# Fitting a minibinder to ribokinase

A tyrosine, able both to hydrogen-bond and to offer a broad aromatic face, projects from a helix of our target, ribokinase from Thermophagus xiamenensis. Our starting minibinder has 63 residues. Structures and effects on binding are all computed, not measured, and may be mistaken.

Target: MLSKSNFEGYDILHVEGYLVQNHELLETILKLAKAAGLRVSLDLASYNVVEDNLDFLHDMVRNYVDIVFANEEEAKAFTGKEPEEALNDIAAITDIAIVKVGSKGSMVKQGETTTFVSPIKARSVDTTGAGDLYASGFLYGLANGLDFEKAGYIGSLLSGTVIEVVGAKFGEDKWQEILKKVKTL

Starting binder: MKLKFPFKIEKGEDFYIIREKFNGSIRILFFMSSENTSEEAIERYRKVLELFAKDIERFIEED

Co-folded model of the target and the binder:
């Protein structure tokens, strides 16, 4: 049984969007996290899941979600609009909105400020968990004081880099390459 | 540098929780759908997060 104590001691809750299919569970998780003082992040699920749960998802995001991640199709399902306008609508009801636009990178909006994050060269993105890996990299960067461009680079790297070699860590050369790119922006 | 971010997977009725302890400024809870995520996939995700958490700390410290 989940309670507020399960969330205490943490700074951020990240929720996979497929959980929206369980309305009672999602609302419980979001309420407990907010009551415990966490920032709440939600990655939107597929187009069909967003569409099938649209009114509920709108309510949850407006009331409990601080950070939303979406790809183009999910953002369109959520707002009915193309990526730039969708970003504006989502950012109007959250603290930070992120819309991933594939090979063009991503757009991050907070308040009136939009940051365009360039794509990085990476191997193919594994569809299994790739969106949540992007969010994880972004959230770690953000929470540790990195700007949106650096956080987005980290998210892109995590989602696009070799998941099949989990037993191998990021090479020092690869990591230094990322740091070099971030420092030259 | 000692690994500071052990991640644990907890299984609930309709979800997985990945708990992260972070020596630093953030601690993130991840809730994942058990219906849309296999046990193998969630374990792979945990391992990637552990490797990344160590590398992000280096990144922050070097700035």
């Amino acid at each position: 049984m989940l309670s507020k104590s399960n969330f205490e001691g943490y700074d951020i809750l990240h929720v996979e969007g497929y959980l929206v299919q369980n309305h009672e569970l999602l609302e419980t998780i979001l309420k407990l996290a907010k009551a415990a003082g966490l920032r709440v992040s939600l990655d939107l699920a597929s187009y069909n899941v967003v569409e099938d749960n649209l009114d509920f998802l709108h309510d949850m995001v407006r009331n409990y979600v601080d950070i939303v991640f979406a790809n183009e199709e999910e953002a369109k399902a959520f707002t009915g609009k193309e990526p730039e306008e969708a970003l504006n609508d989502i950012a109007a009801i959250t603290d930070i909105a992120i819309v991933k636009v594939g090979s063009k990178g991503s757009m991050v909006k907070q308040g009136e400020t939009t940051t365009f994050v360039s794509p990085i060269k990476a191997r193919s993105v594994d569809t299994t968990g790739a969106g949540d890996l992007y969010a994880s990299g972004f959230l770690y960067g953000l929470a540790n004081g990195l700007d949106f461009e650096k956080a987005g680079y980290i998210g892109s790297l995590l989602s696009g880099t070799v998941i099949e070699v989990v037993g191998a860590k990021f090479g020092e050369d690869k990591w230094q390459e990322i740091l070099k790119k971030v420092k030259t922006l | 540098m000692k690994l500071k971010f052990p991640f644990k997977i907890e299984k609930g009725e309709d979800f997985y929780i990945i708990r992260e302890k972070f020596n630093g400024s953030i601690r993130i809870l991840f809730f994942m759908s058990s219906e849309n995520t296999s046990e193998e996939a969630i374990e792979r995700y945990r391992k990637v997060l552990e490797l990344f958490a160590k590398d992000i700390e280096r990144f922050i410290e070097e700035d």

That tyrosine is the target's Tyr140, and the binder meets it with Glu20, Ile28 and neighbouring side chains. The binder's third strand pairs with the target strand around Ile12 to Glu16, while its helix lies across the target's helices. Every substitution is in the binder, and each mutant is compared with the working design, the best so far.

## Mutant 1

What happens with Phe31 to Ile, Leu51 to Ala, Phe59 to Ile and Asp63 to Gln?

Prediction: Affinity is expected to stay about level, and the working design stands. Ile31 preserves the strand pairing, trading the target's Leu2 for Leu19. Ala51 meets the target's Trp175, Ile59 shifts to its Leu179 and Lys183, and Gln63 forfeits the salt bridge to its Lys150. Gains and losses may cancel.

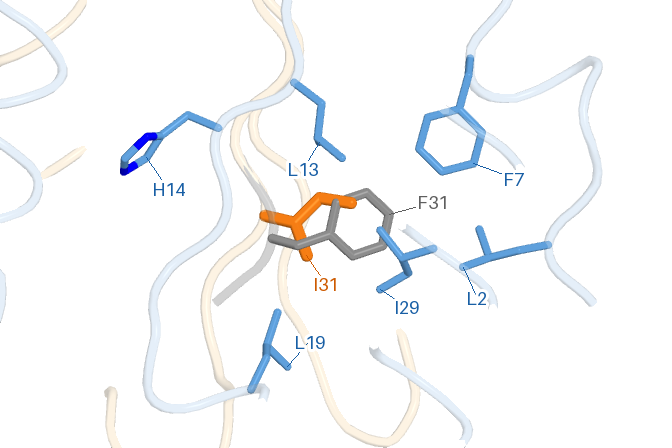
Phe31 to Ile near target Phe7, Leu13 and Leu19, with the old side chain gray, the new orange and target residues blue. Dashes in these pictures mark polar contacts in a single prediction; the text follows the consensus of the predictions, so the two can differ.

## Mutant 2

How does the binder fare with Arg27 to Tyr, Leu29 to Val, Phe31 to Leu and Arg44 to Tyr?

Prediction: These are expected to reduce affinity, and are dropped. No reliable bound arrangement emerges, so new contacts are unknown. Positions 27, 29 and 31 lie on the pairing strand, where they covered the target's Phe7, Tyr10 and Leu13. Changing them together may spoil that fit.

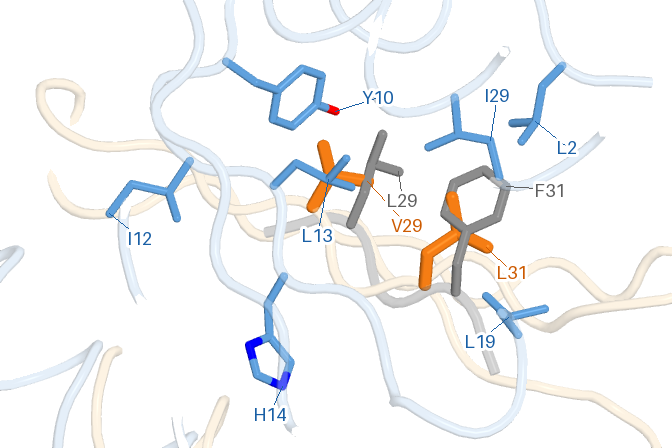
Phe31 to Leu and Leu29 to Val near target Tyr10 and Leu13.

## Mutant 3

What does Phe15 to Asn do in the second strand?

Prediction: Computed affinity decreases, the complex becomes uncertain, and Phe15 stays. Its ring rested against the target's Leu2 and Leu25. A small polar amide is probably poor cover for these leucines.

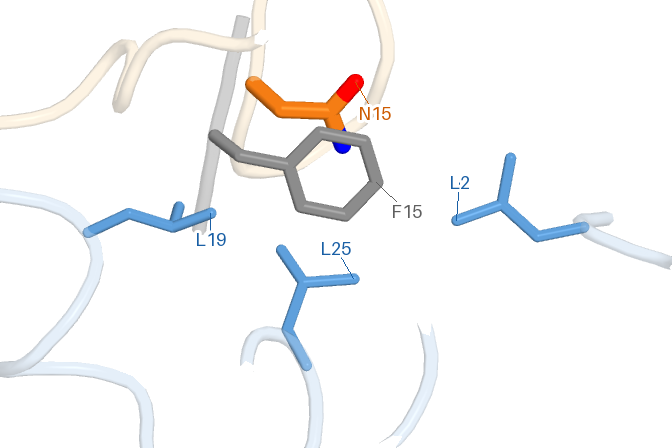
Phe15 to Asn near target Leu2, Leu19 and Leu25.

## Mutant 4

What follows from Asp14 to Glu, Glu20 to Gln and Leu29 to Lys?

Prediction: Expected affinity falls, with no dependable placement of the binder, so we keep none. Asp14 only brushed the target, Glu20 hydrogen-bonded to its Tyr140, and Leu29 nestled among its Phe7, Tyr10 and Leu13. Burying lysine's charge there is a plausible cost, though untested alone.

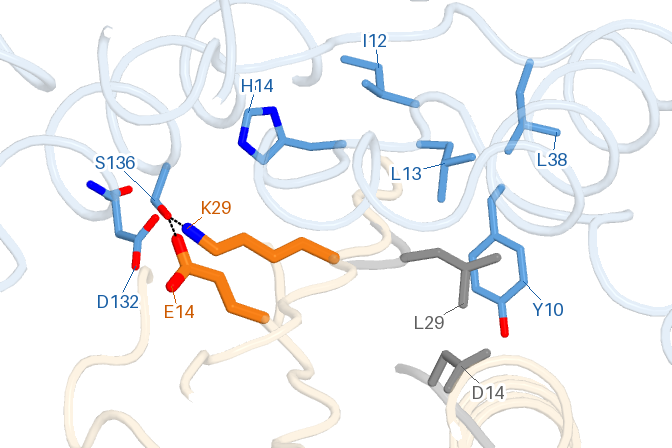
Leu29 to Lys and Asp14 to Glu, with target Tyr10, Ile12 and Leu13.

## Mutant 5

Do Phe22 to Met, Ile26 to Met, Leu49 to Phe and Lys54 to Phe change anything?

Prediction: Modelled affinity hardly moves, and the working design stays. Met26 keeps the target's Tyr140 but leaves Ala143, while Phe49 leans more firmly on its Ser136. Met22 and Phe54 find no lasting partner. The binder's Tyr45 loses its hydrogen bonds, hinting that they are dispensable.

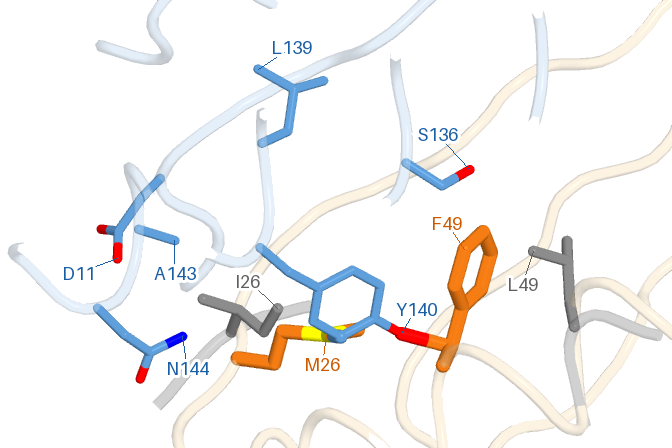
Ile26 to Met and Leu49 to Phe near target Ser136, Tyr140 and Ala143.

## Mutant 6

What about Thr37 to Tyr, in the loop before the helix?

Prediction: Predicted affinity increases greatly, and this becomes the working design. Threonine merely grazed the target's Glu16. Tyrosine lies against Glu16, Thr128 and Gly129 and hydrogen-bonds to the target's Asp132, while the binder's Asn36 gains a hydrogen bond to Glu16. The ring apparently fills unused space and delivers its hydroxyl to a carboxylate.

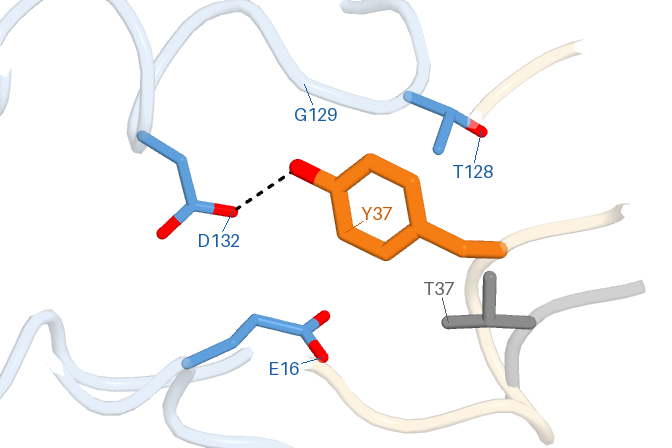
Thr37 to Tyr among target Glu16, Thr128, Gly129 and Asp132.

## Mutant 7

Where do Phe15 to Tyr, Tyr45 to Phe and Asp63 to Asn take us?

Prediction: Together they are expected to enhance affinity, and all are carried forward. Phe45 gives up hydrogen bonds to the target's Ser136 and Asp132 backbone but stays against Asp132 and Leu133, so the ring seems to matter more than the hydroxyl. Tyr15 touches the target's Leu2 as well as Leu25. Asn63 reaches its Lys150, which Asp63 had ceased to hold. The credit cannot be divided.

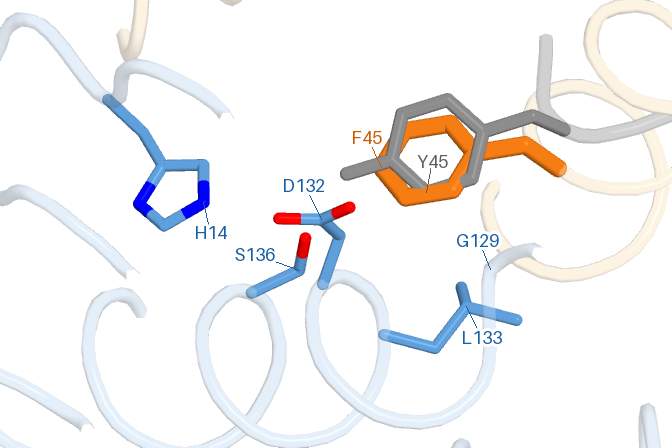
Tyr45 to Phe beside target Asp132, Leu133 and Ser136.

## Mutant 8

What comes of Gly12 to Arg, Phe22 to Tyr, Arg46 to Lys and Val48 to Ile?

Prediction: Modelled affinity increases, giving a new working design. Only position 48, in the helix, steadily touches the target: isoleucine retains Leu133, Thr161 and Val162 but loses Leu158. The contacts do not explain the gain.

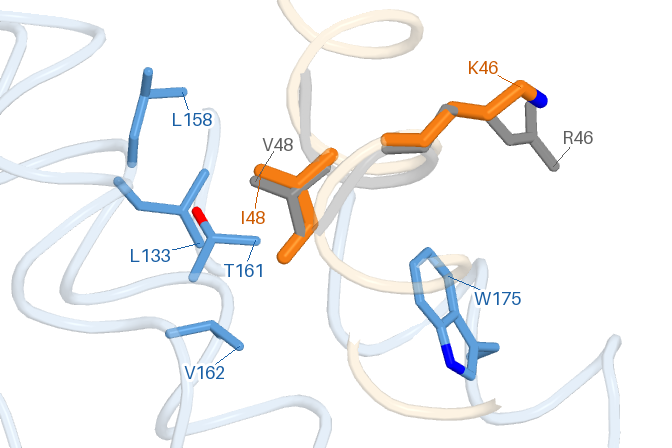
Val48 to Ile and Arg46 to Lys, with target Leu133, Thr161 and Val162.

## Mutant 9

Does Ile28 to Leu matter on the pairing strand?

Prediction: Affinity is expected to be essentially unchanged, so Ile28 remains. Both isomers fit against the target's Ile12, Leu139 and Tyr140. This nonpolar patch seems indifferent to where the side chain branches.

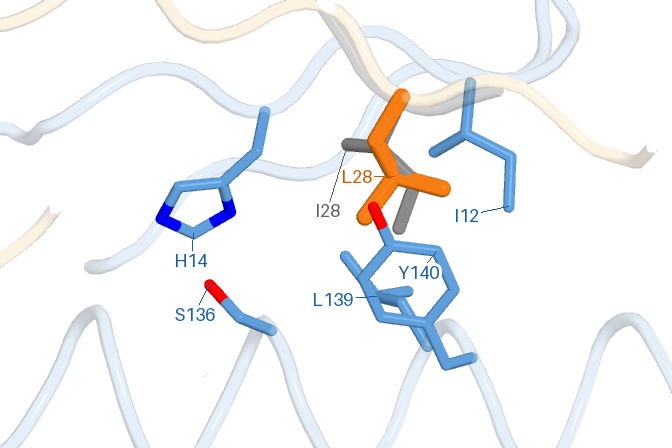
Ile28 to Leu beside target Ile12, Leu139 and Tyr140.

## Mutant 10

What is the effect of Phe59 to Met, near the end of the helix?

Prediction: It is expected to reduce affinity, and Phe59 stays. The ring now sits among the target's Leu146, Lys150, Tyr153 and Ile154, whereas methionine goes to Leu179 and Val182. The salt bridge from binder Asp55 to target Lys183 also disappears. The ring may seat the helix here, although isoleucine was tolerated in mutant 1, before that patch was fully engaged.

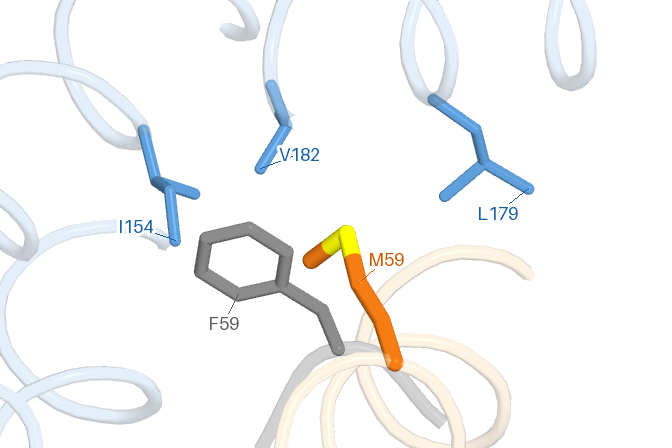
Phe59 to Met with target Ile154, Leu179 and Val182, the old binder overlaid on the new pose.

## Mutant 11

How do Met32 to Leu, Asn36 to Ile and Leu51 to Ala perform?

Prediction: Computed affinity holds roughly steady, and none is adopted. Leu32 keeps the target's Glu16 and Asp132, and Ala51 keeps its Trp175 and Leu179. Ile36 cannot hydrogen-bond through its side chain but still touches the target's Glu16 and Tyr18. These positions appear forgiving.

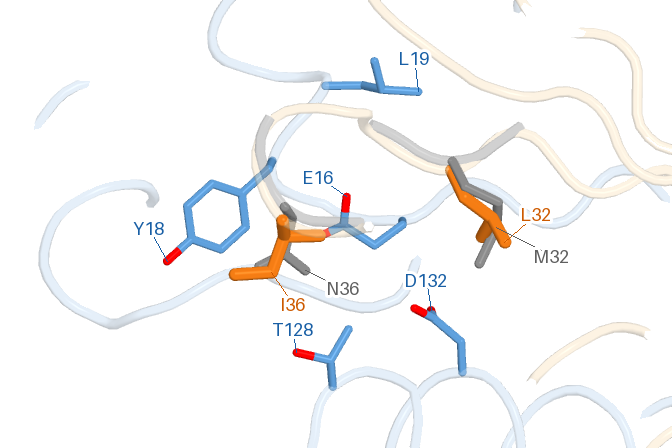
Asn36 to Ile and Met32 to Leu near target Glu16, Tyr18 and Asp132.

## Mutant 12

What if we combine Arg19 to Phe, Ile28 to Leu and Ala41 to Leu?

Prediction: Predicted affinity decreases, so the set is discarded. Phe19 still touches the target's Tyr10 but loses arginine's hydrogen bonds to it and to the Asn6 backbone. Leu41 presses on the target's Thr128, while binder Arg44 leaves target Val162 and Val166. Since Leu28 was neutral alone, suspicion falls on the other two.

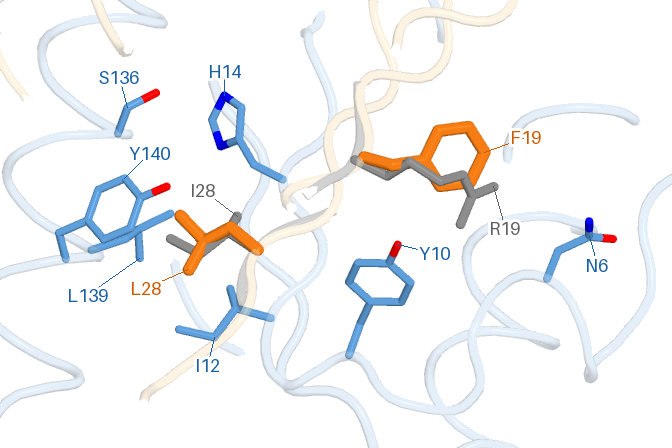
Ile28 to Leu and Arg19 to Phe, with target Asn6, Tyr10 and Tyr140.

## Mutant 13

And Ile17 to Val, Phe31 to His and Phe59 to Met?

Prediction: Lower affinity is expected, and the working design is retained. Val17 loses a faint contact with the target's Leu2. His31 maintains the strand pairing but also leaves Leu2, and brings a polar ring against the target's Phe7, Leu13 and Ile29. Met59 again abandons most of phenylalanine's patch and, given mutant 10, could account for the loss itself.

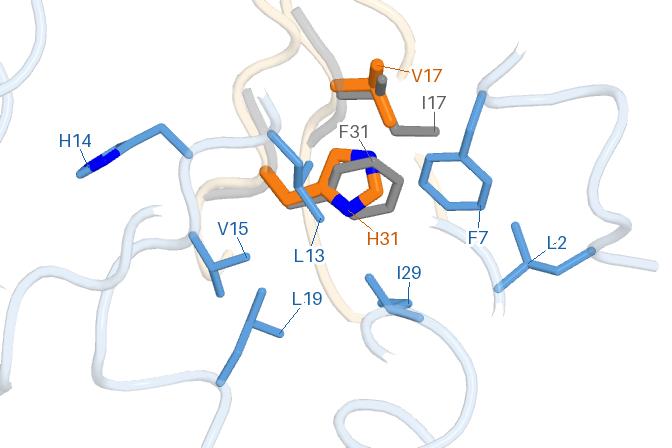
Phe31 to His and Ile17 to Val near target Leu2, Phe7 and Leu13.

## Mutant 14

What results from Leu3 to Arg, Arg27 to Glu and Leu51 to Phe?

Prediction: The combination is expected to reduce affinity and is set aside. Glu27 retains the backbone pairing but loses hydrogen bonds to the target's Gly9 backbone and Tyr10. It also brings negative charge near the target's Asp11, which may be unfavorable. Phe51 exchanges the target's Leu179 and Lys183 for Phe170, while position 3 stays out of contact.

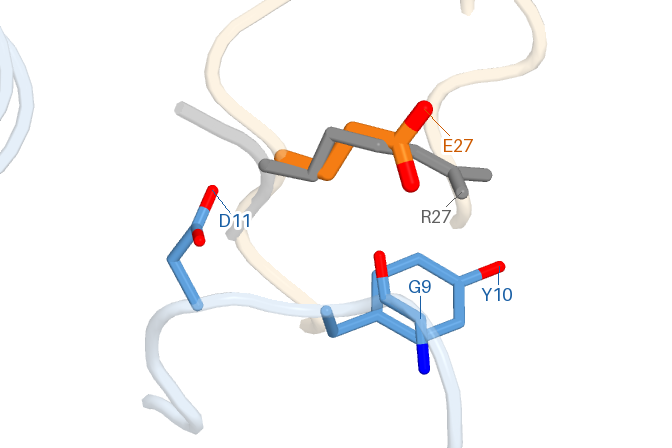
Arg27 to Glu beside target Gly9, Tyr10 and Asp11.

## Mutant 15

What should we expect from Phe30 to Asn, Met32 to Tyr, Phe52 to Gln and Asp55 to Lys?

Prediction: Modelled affinity drops, and nothing is kept. Asn30 scarcely reaches the target's His14 and loses Ser136, while Tyr32 keeps methionine's partners. Gln52 leaves the target's Leu157 and Thr161, hydrogen-bonding to its Val182 backbone. Lys55 trades the salt bridge with target Lys183 for a hydrogen bond to the Leu185 backbone. The new bonds probably cannot repay the lost aromatic packing and charge pairing.

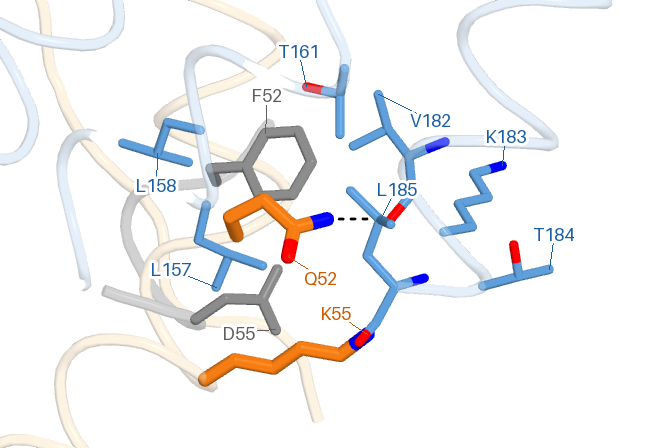
Phe52 to Gln and Asp55 to Lys near target Leu158, Val182, Lys183 and Leu185.

## Mutant 16

Does Ile26 to Thr make a difference just before the pairing strand?

Prediction: No real change in affinity is predicted, and Ile26 stays. Isoleucine lay against the target's Asp11 and Ala143, which threonine only skims. This loop contact seems to contribute little.

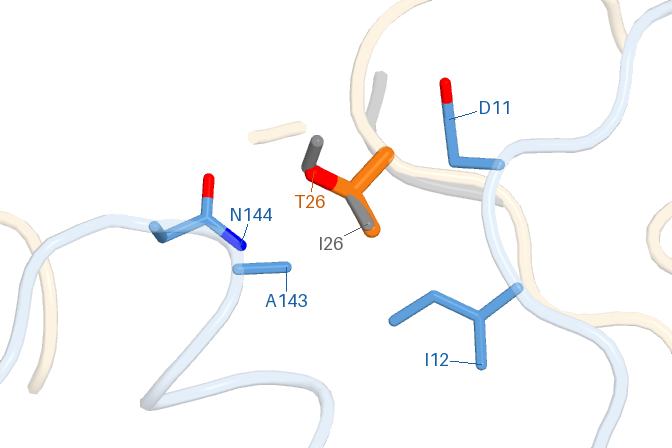
Ile26 to Thr near target Asp11, Ala143 and Asn144.

## Mutant 17

How does the helix respond to Phe45 to Leu, Asp55 to Glu and Ile60 to Val?

Prediction: Predicted affinity decreases, so the working design holds. Leu45 keeps the target's Leu133 but loses Asp132, and Val60 keeps its Asn144 but loses Leu146. Glu55, despite its unchanged charge, moves from the salt bridge with target Lys183 to touch Leu179. Several small losses may add up.

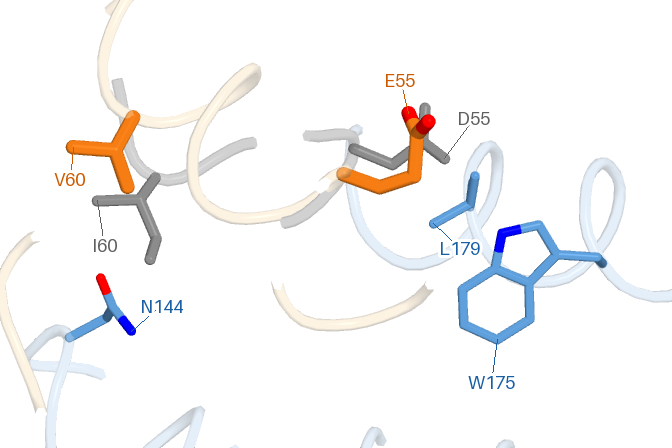
Ile60 to Val and Asp55 to Glu with target Asn144 and Leu179, the old binder overlaid on the new pose.

## Mutant 18

What happens with Ile17 to Met, Phe45 to Ser and Ile48 to Phe?

Prediction: Expected affinity decreases sharply, no trustworthy complex is obtained, and the set is rejected. Ile17 was marginal to the interface, but Phe45 and Ile48 both covered the target's Leu133. Serine may leave a cavity while Phe48 crowds its neighbours, though neither idea is tested separately.

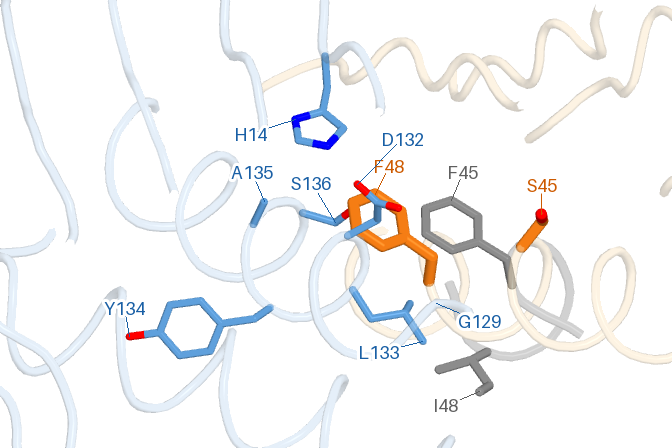
Ile48 to Phe and Phe45 to Ser near target Asp132 and Leu133, the mutant overlaid on the earlier design's pose.

## What this target wants

The best design is mutant 8, which also carries the substitutions of mutants 6 and 7. Its interface is modelled confidently, and its predicted affinity is far above that of the start.

Final binder: MKLKFPFKIEKREDYYIIREKYNGSIRILFFMSSENYSEEAIERFKKILELFAKDIERFIEEN

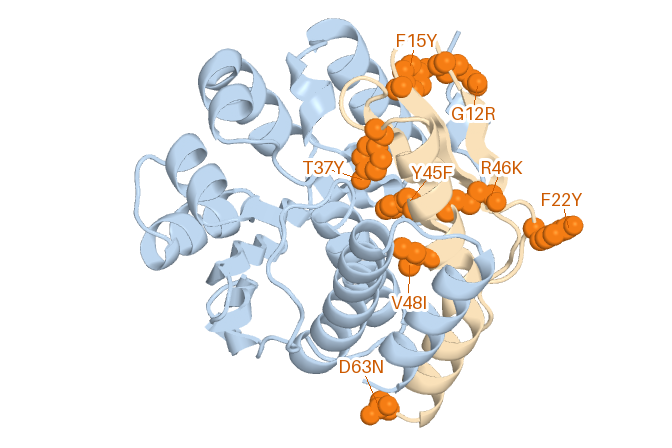
The final complex, target pale blue and binder pale orange, with side chains that differ from the start as orange spheres.

The predictions favor a binder strand paired with the target's strand, with nonpolar side chains at positions 28 to 31. Beside them, Arg19 and Arg27 donate hydrogen bonds around the target's Tyr10, and an aromatic ring at 15 covers its Leu25. The clearest single gain is tyrosine at 37, reaching the target's Asp132.

Along the binder's helix, they favor rings at 45, 52 and 59, a branched aliphatic residue at 48, and aspartate at 55 facing the target's Lys183. Positions 26, 32, 36 and 51 allow some latitude.

They argue against asparagine at 15 and methionine at 59. Less certainly, since these came in groups, they discourage polar or charged replacements at 29, 30, 31 and 52, removing either arginine's hydrogen bonds, and shrinking the ring at 45.